# Mutating a minibinder against a DUF982 protein

The target is a DUF982 domain-containing protein from Rhizobium.

Target sequence: MAHQPWNETITIESRQIGTYVTIDSTERAAHYMLQDWPGEESGETIETAKRVVLDAYKGNASIQSARSAFIAAAQEAGILFFETS

Starting minibinder: SEAEERERARLMEEIKELMRELYQRQAKRYGYTPAEIDRAVEGIGAALRAHVAGGGTPEELRQIKRQARARLRAQ

The predicted pose of the binder on its target:
């Protein structure tokens, strides 16, 4: 099973306000998008991000694409705290 | 440097104030109590201090501030 660590992590706010989590792998990104997403779970940006992240988990898309799509979804949901560049 | 340390401290306080305002605007919609907001702002302080302890720069804190401001404007 591919874990796919991310060299450049993303910090987002969790469902509990003021609690922050670091997304450091494709697997963690998929988990939060599918099971713990604090914002709207419908919409073009979140649906695209789910597809790209799951494709990356399966080895069918790049880690960079998954990270970028996740950032876009986090920005739209208003939960992005920090991204490394 | 001492100048960077002072700037990081200022930025951390500015970020905490933006996030407090954000949670206060969200309180009616999501049912946050004042105690929950206080705890959340304290948590942001801890997250910011951890970032700085890990070598966070003033520019990175400015990025976090921009994100906080964007979240506030979206309310």
């Amino acid at each position: 099973m591919a874990h796919q660590p991310w060299n450049e992590t993303i910090t987002i706010e969790s469902r509990q306000i003021g609690t922050y989590v670091t997304i450091d792998s494709t697997e963690r990104a998929a988990h939060y998008m599918l099971q713990d997403w604090p914002g709207e779970e419908s919409g073009e940006t979140i649906e695209t991000a789910k597809r790209v992240v799951l494709d990356a988990y399966k080895g069918n898309a790049s880690i960079q694409s998954a990270r970028s799509a996740f950032i876009a979804a986090a920005q739209e949901a208003g939960i992005l705290f920090f991204e490394t560049s | 440097s001492e100048a960077e340390e002072r700037e990081r401290a200022r930025l951390m306080e500015e970020i905490k104030e933006l996030m407090r305002e954000l949670y206060q605007r969200q309180a009616k919609r999501y049912g946050y109590t004042p105690a929950e907001i206080d705890r959340a702002v304290e948590g942001i302080g801890a997250a910011l201090r951890a970032h700085v302890a890990g070598g966070g720069t003033p520019e990175e804190l400015r990025q976090i501030k921009r994100q906080a401001r964007a979240r506030l404007r979206a309310q």

Every structure here, and every gain, loss or tie, is a computational estimate and not a measurement.

## Trial 1: I64→T

I64→T ranks about level with the starting design, which remains the reference. In the binder's third helix, I64 lies against the target's F81 and F82. Threonine keeps the F82 contact, reaches L80 and hydrogen-bonds to the F81 backbone, while binder E60 and Q67 add bonds to the target backbone. These polar gains may just offset the smaller nonpolar surface.

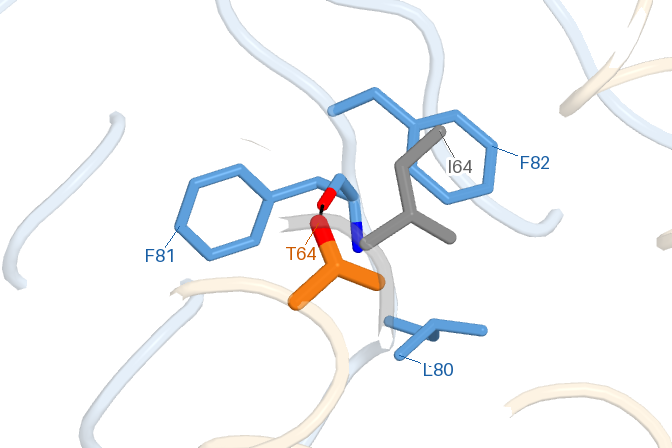
I64→T beside target L80, F81 and F82, with the old side chain gray, the new one orange and target residues blue. Here and below, any dashes link polar atoms that lie close in one sampled model; the description keeps to bonds found in a majority of the models.

## Trial 2: Q67→P

Q67→P is predicted to destabilize the complex and is dropped. Binder Q67 rests against target L80, whereas the proline variant cannot be placed reliably on the target. Proline has no backbone NH to donate a hydrogen bond, so it probably disturbs the third helix.

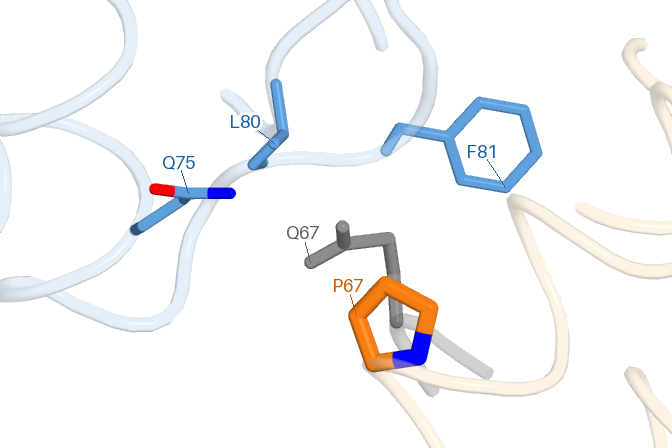
Q67→P laid onto the earlier design's pose, with target Q75, L80 and F81.

## Trial 3: Q67→L

Q67→L ranks better and becomes the reference. The partner is still target L80, but a hydrocarbon side chain now meets it in place of a polar amide. Leucine suits a helix and is likely the better match for this nonpolar loop residue.

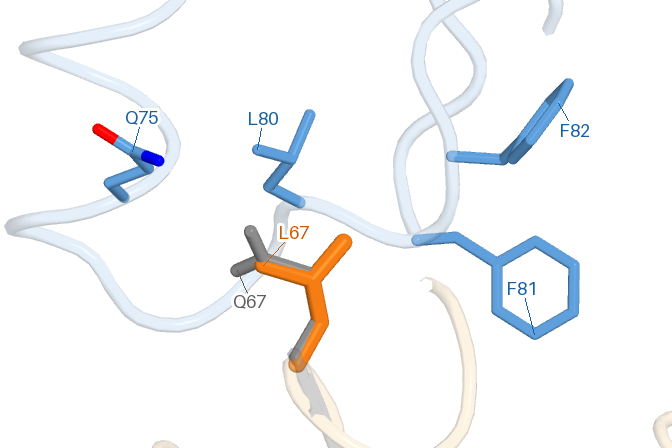
Q67→L with target Q75, L80, F81 and F82.

## Trial 4: I64→T

Tried again with L67 present, I64→T ranks worse, so isoleucine stays. Threonine touches target F81 and F82 and again bonds to the F81 backbone. Binder L48 gains contact with F82, but E60 and Q63 lose theirs, and the extra bonds from E60 and Q67 seen in trial 1 do not appear. A mutation's effect can evidently depend on its neighbors.

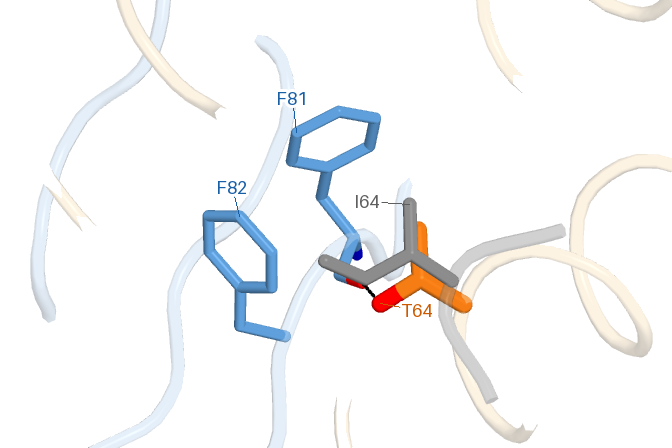
I64→T with target F81 and F82.

## Trial 5: Y23→I

Y23→I is predicted to destabilize the complex greatly and is discarded. From the binder's first helix, Y23 hydrogen-bonds to target E13 and the G18 backbone, and lies against E13 and I17. Isoleucine has neither the hydroxyl nor the reach of the ring, which may be why no dependable binding arrangement emerges.

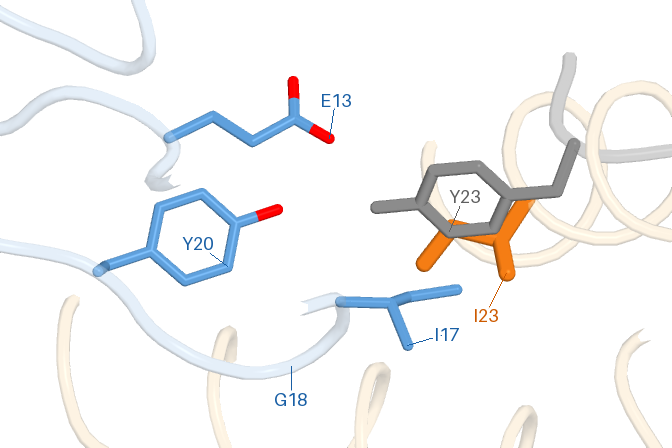
Y23→I with target E13, I17, G18 and Y20.

## Trial 6: E36→F

E36→F ranks far worse, leaving the reference unchanged. In the binder's second helix, E36 only grazes target I17, and phenylalanine makes fuller contact with it. That apparent gain does not explain the result. One possibility is that a charged, helix-friendly residue suits this edge of the interface better than a bulky ring.

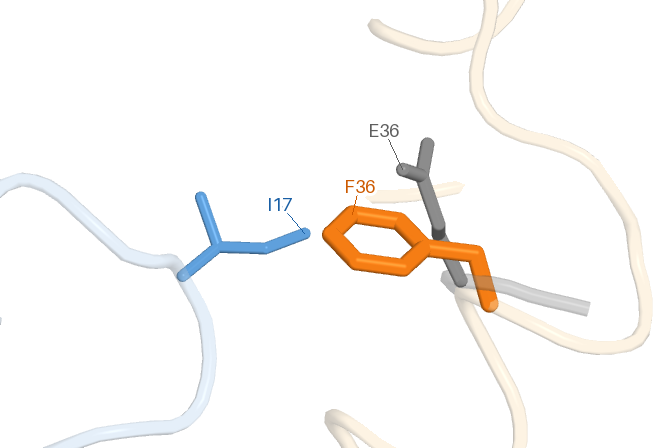
E36→F with target I17.

## Trial 7: Y23→N

With Y23→N the design ranks much worse, and tyrosine is kept. The variant has no convincing placement on the target. Asparagine can form hydrogen bonds, but it is probably too short to reach target E13 and cover I17 as tyrosine does. Polarity alone appears insufficient.

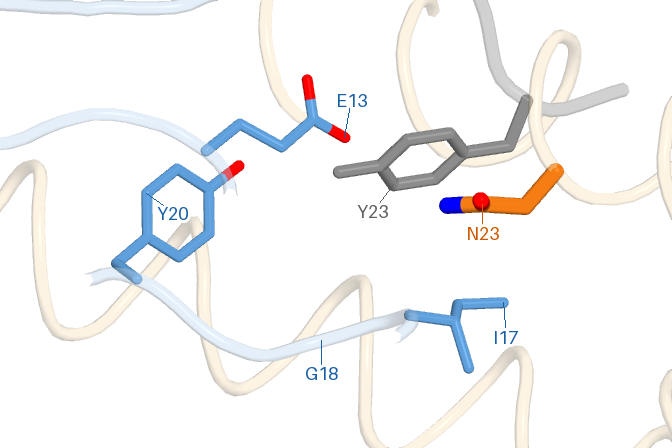
Y23→N with target E13, I17, G18 and Y20.

## Trial 8: H51→T

H51→T is predicted to stabilize the complex and gives the new reference. In the second helix, histidine leans on target F82, while threonine only brushes T11 and F81. Binder V52 now meets F82 and R71 meets I79, although Y23 loses its bond to the G18 backbone and I44 leaves Y20. The benefit may come from how the binder settles as a whole, since threonine itself touches so little.

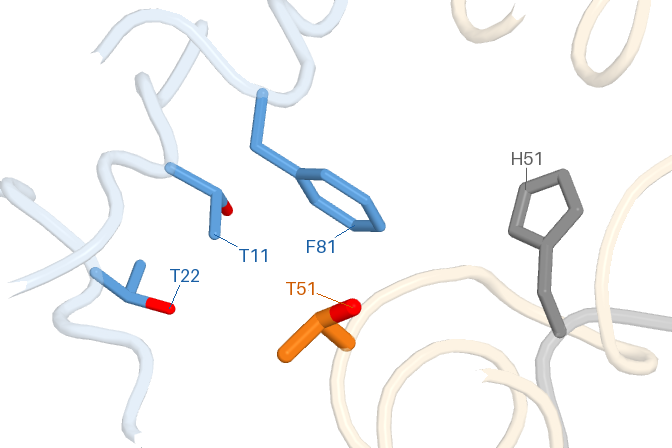
H51→T with target T11, T22 and F81, the old binder laid onto the new pose.

## Trial 9: Y23→V

Y23→V ranks far below the reference and is set aside. The binder docks differently, with valine against target F81 and F82, away from tyrosine's partners E13 and I17. Together with the isoleucine and asparagine variants, this suggests that tyrosine's length, ring and hydroxyl help fix the binder's orientation.

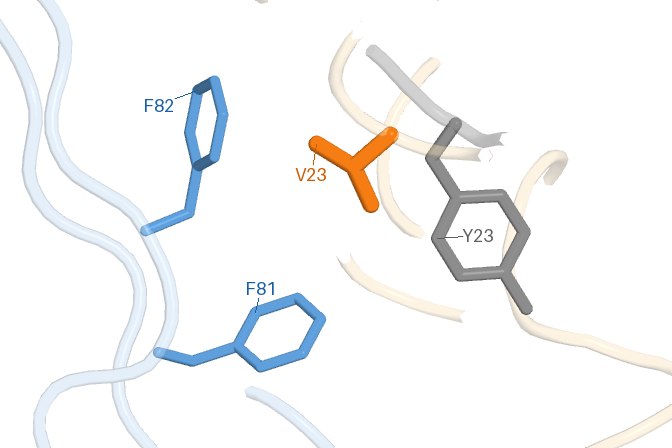
Y23→V with target F81 and F82, the old binder laid onto the new pose.

## Trial 10: A40→L

A large predicted destabilization follows A40→L, so alanine stays. On the binder's second helix, A40 sits directly against target I17. With leucine, the position of the binder becomes uncertain. The likely cause is crowding, as a gap that fits a methyl group may not take a branched chain.

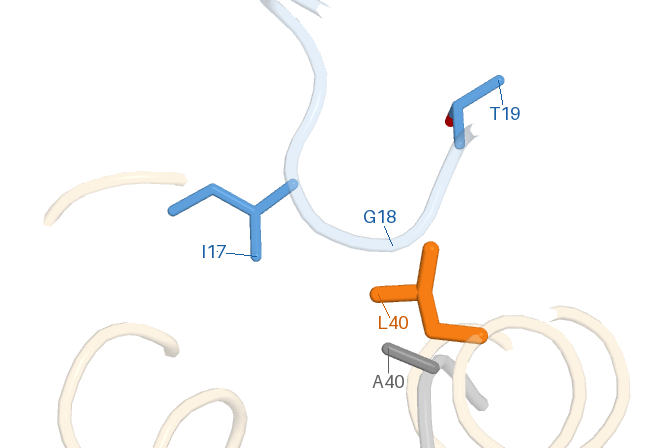
A40→L with target I17, G18 and T19.

## Trial 11: R71→F

R71→F ranks better and is carried forward. In the third helix, arginine forms a salt bridge with target E13, bonds to the G78 backbone and touches G78 and I79. Phenylalanine gives up both polar interactions and spreads across Q75, G78, I79 and L80.

The binder also shifts: its M19 and I44 reach target L80 and its L48 reaches F82, while V52, E60 and Q63 withdraw from F82. Covering this largely nonpolar patch seems to be worth more than the salt bridge.

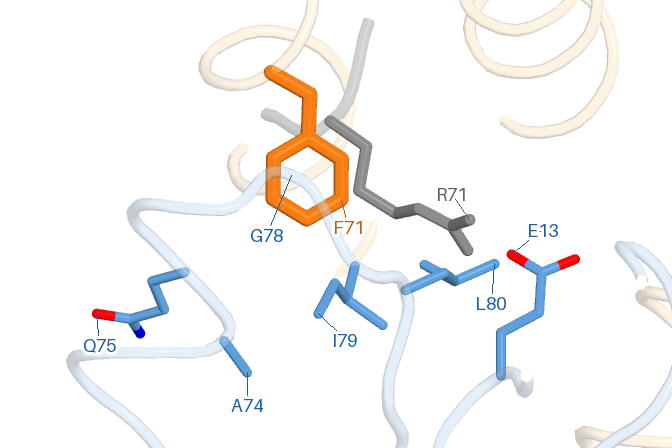
R71→F with target E13, A74, Q75, G78, I79 and L80.

## Trial 12: L48→T

L48→T is predicted to destabilize the complex and is not kept. From the second helix, leucine rests on the ring of target F82, which the shorter threonine scarcely reaches. Binder I44 also loses target L80. A longer nonpolar side chain appears useful here.

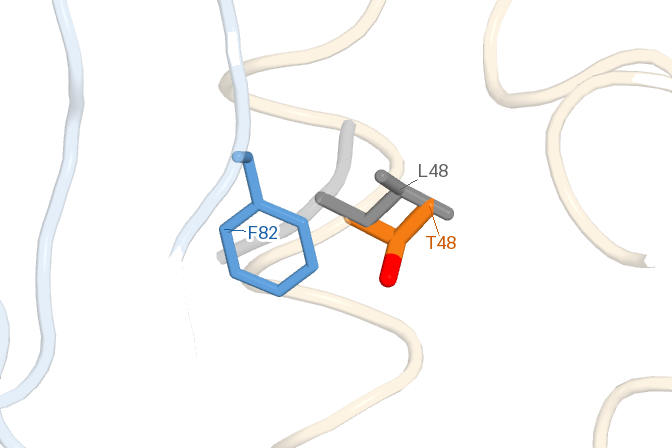
L48→T with target F82.

## Trial 13: V52→Q

V52→Q makes little difference to the ranking, and the reference stands. Valine, late in the second helix, has only glancing contact with target F82, E83 and S85. Glutamine adds a hydrogen bond to the E83 backbone. At the rim of an interface, such a bond may gain little over bonding to water.

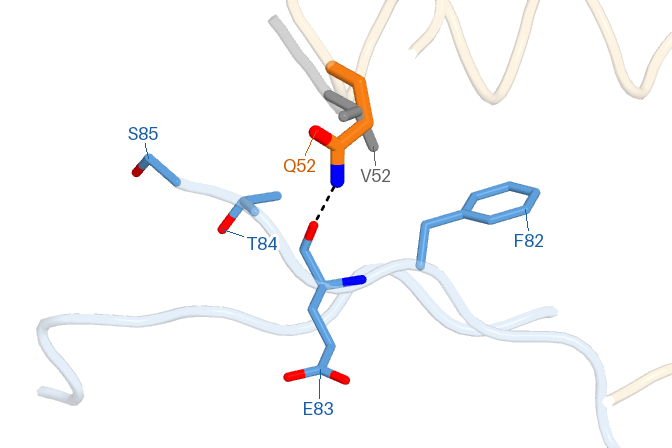
V52→Q with target F82, E83, T84 and S85.

## Trial 14: T51→F

T51→F ranks about the same, so threonine remains. In the current reference, binder T51 hydrogen-bonds to target T11 and touches T11, F82 and T84. Phenylalanine retains only F82. Elsewhere, binder I44 trades L80 for Y20, L67 gains L80, and Y23 lies less closely against E13. The changes seem to cancel, and they show that a ring can fit at position 51.

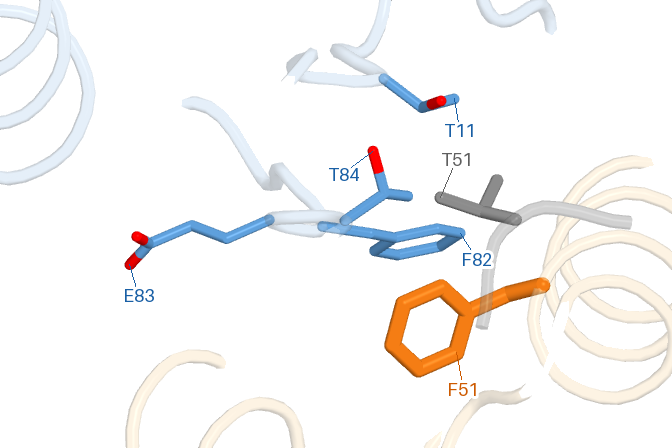
T51→F with target T11, F82, E83 and T84.

## Trial 15: I37→L

I37→L ranks far worse and is dropped. Binder I37, in the second helix, only skims target I17, yet the leucine variant yields no trustworthy docking. So slight a contact does not account for this. Isoleucine's branching may instead help hold the binder's own helices in place.

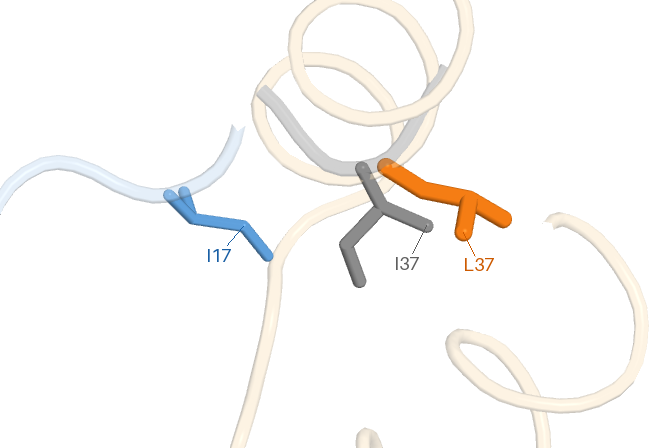
I37→L with target I17.

## Trial 16: I44→L

I44→L is predicted to stabilize the complex, and this variant takes over as the reference. In the middle of the second helix, isoleucine touches target L80, whereas leucine meets the rings of Y20 and F82. Binder L67 picks up L80, and T51 loses its contacts with T11 and F82, including the hydrogen bond. Leucine branches farther from the backbone, which plausibly helps it reach both rings.

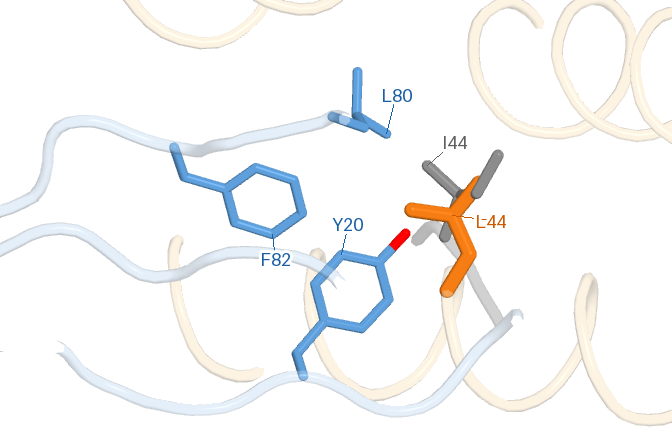
I44→L with target Y20, L80 and F82.

## Trial 17: F71→V

F71→V ranks much worse, and phenylalanine is retained. The binder's ring spans target Q75, G78, I79 and L80, but valine touches only G78. Binder L67 loses Q75 as well. Being nonpolar is apparently not enough at position 71: the side chain also needs breadth and reach.

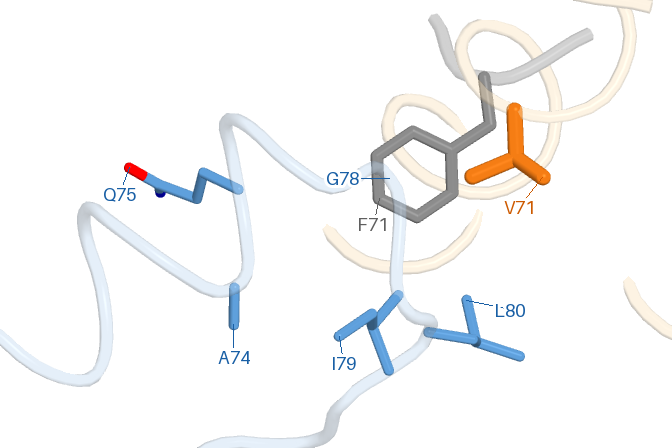
F71→V with target A74, Q75, G78, I79 and L80.

## The resulting design

The best design is the reference from trial 16, which carries I44→L + H51→T + Q67→L + R71→F. It ranks far better than the start, and its interface is predicted with confidence.

Final minibinder: SEAEERERARLMEEIKELMRELYQRQAKRYGYTPAEIDRAVEGLGAALRATVAGGGTPEELRQIKRLARAFLRAQ

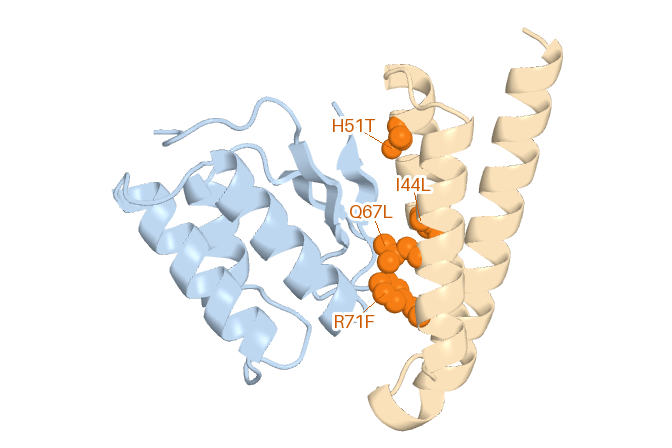
The whole final complex, with the target pale blue, the binder pale orange and side chains that differ from the start as orange spheres.

## What this target wants from a binder

Around target E13 and I17, the predictions favor tyrosine at binder position 23, bonding to E13 and covering I17. Binder Y32 and a small residue at 40 complete the contact with I17. Avoid shorter side chains at 23, added bulk at 40, phenylalanine at 36 and leucine at 37.

Over target Y20 and F82, they favor a well-fitted nonpolar face: leucine at binder positions 44 and 48, supported by A47 and I64. Threonine ranks worse at 48 and is at best neutral at 64. Nearby, position 51 accepts threonine or phenylalanine, and 52 accepts valine or glutamine.

Across target Q75 and the loop from G78 to L80, they favor leucine at binder position 67 and a broad aromatic ring at 71, with M19 also meeting L80. Avoid proline at 67 and a small side chain at 71. Apart from the bond made by Y23, the predictions reward close nonpolar fit more than added hydrogen bonds or a salt bridge.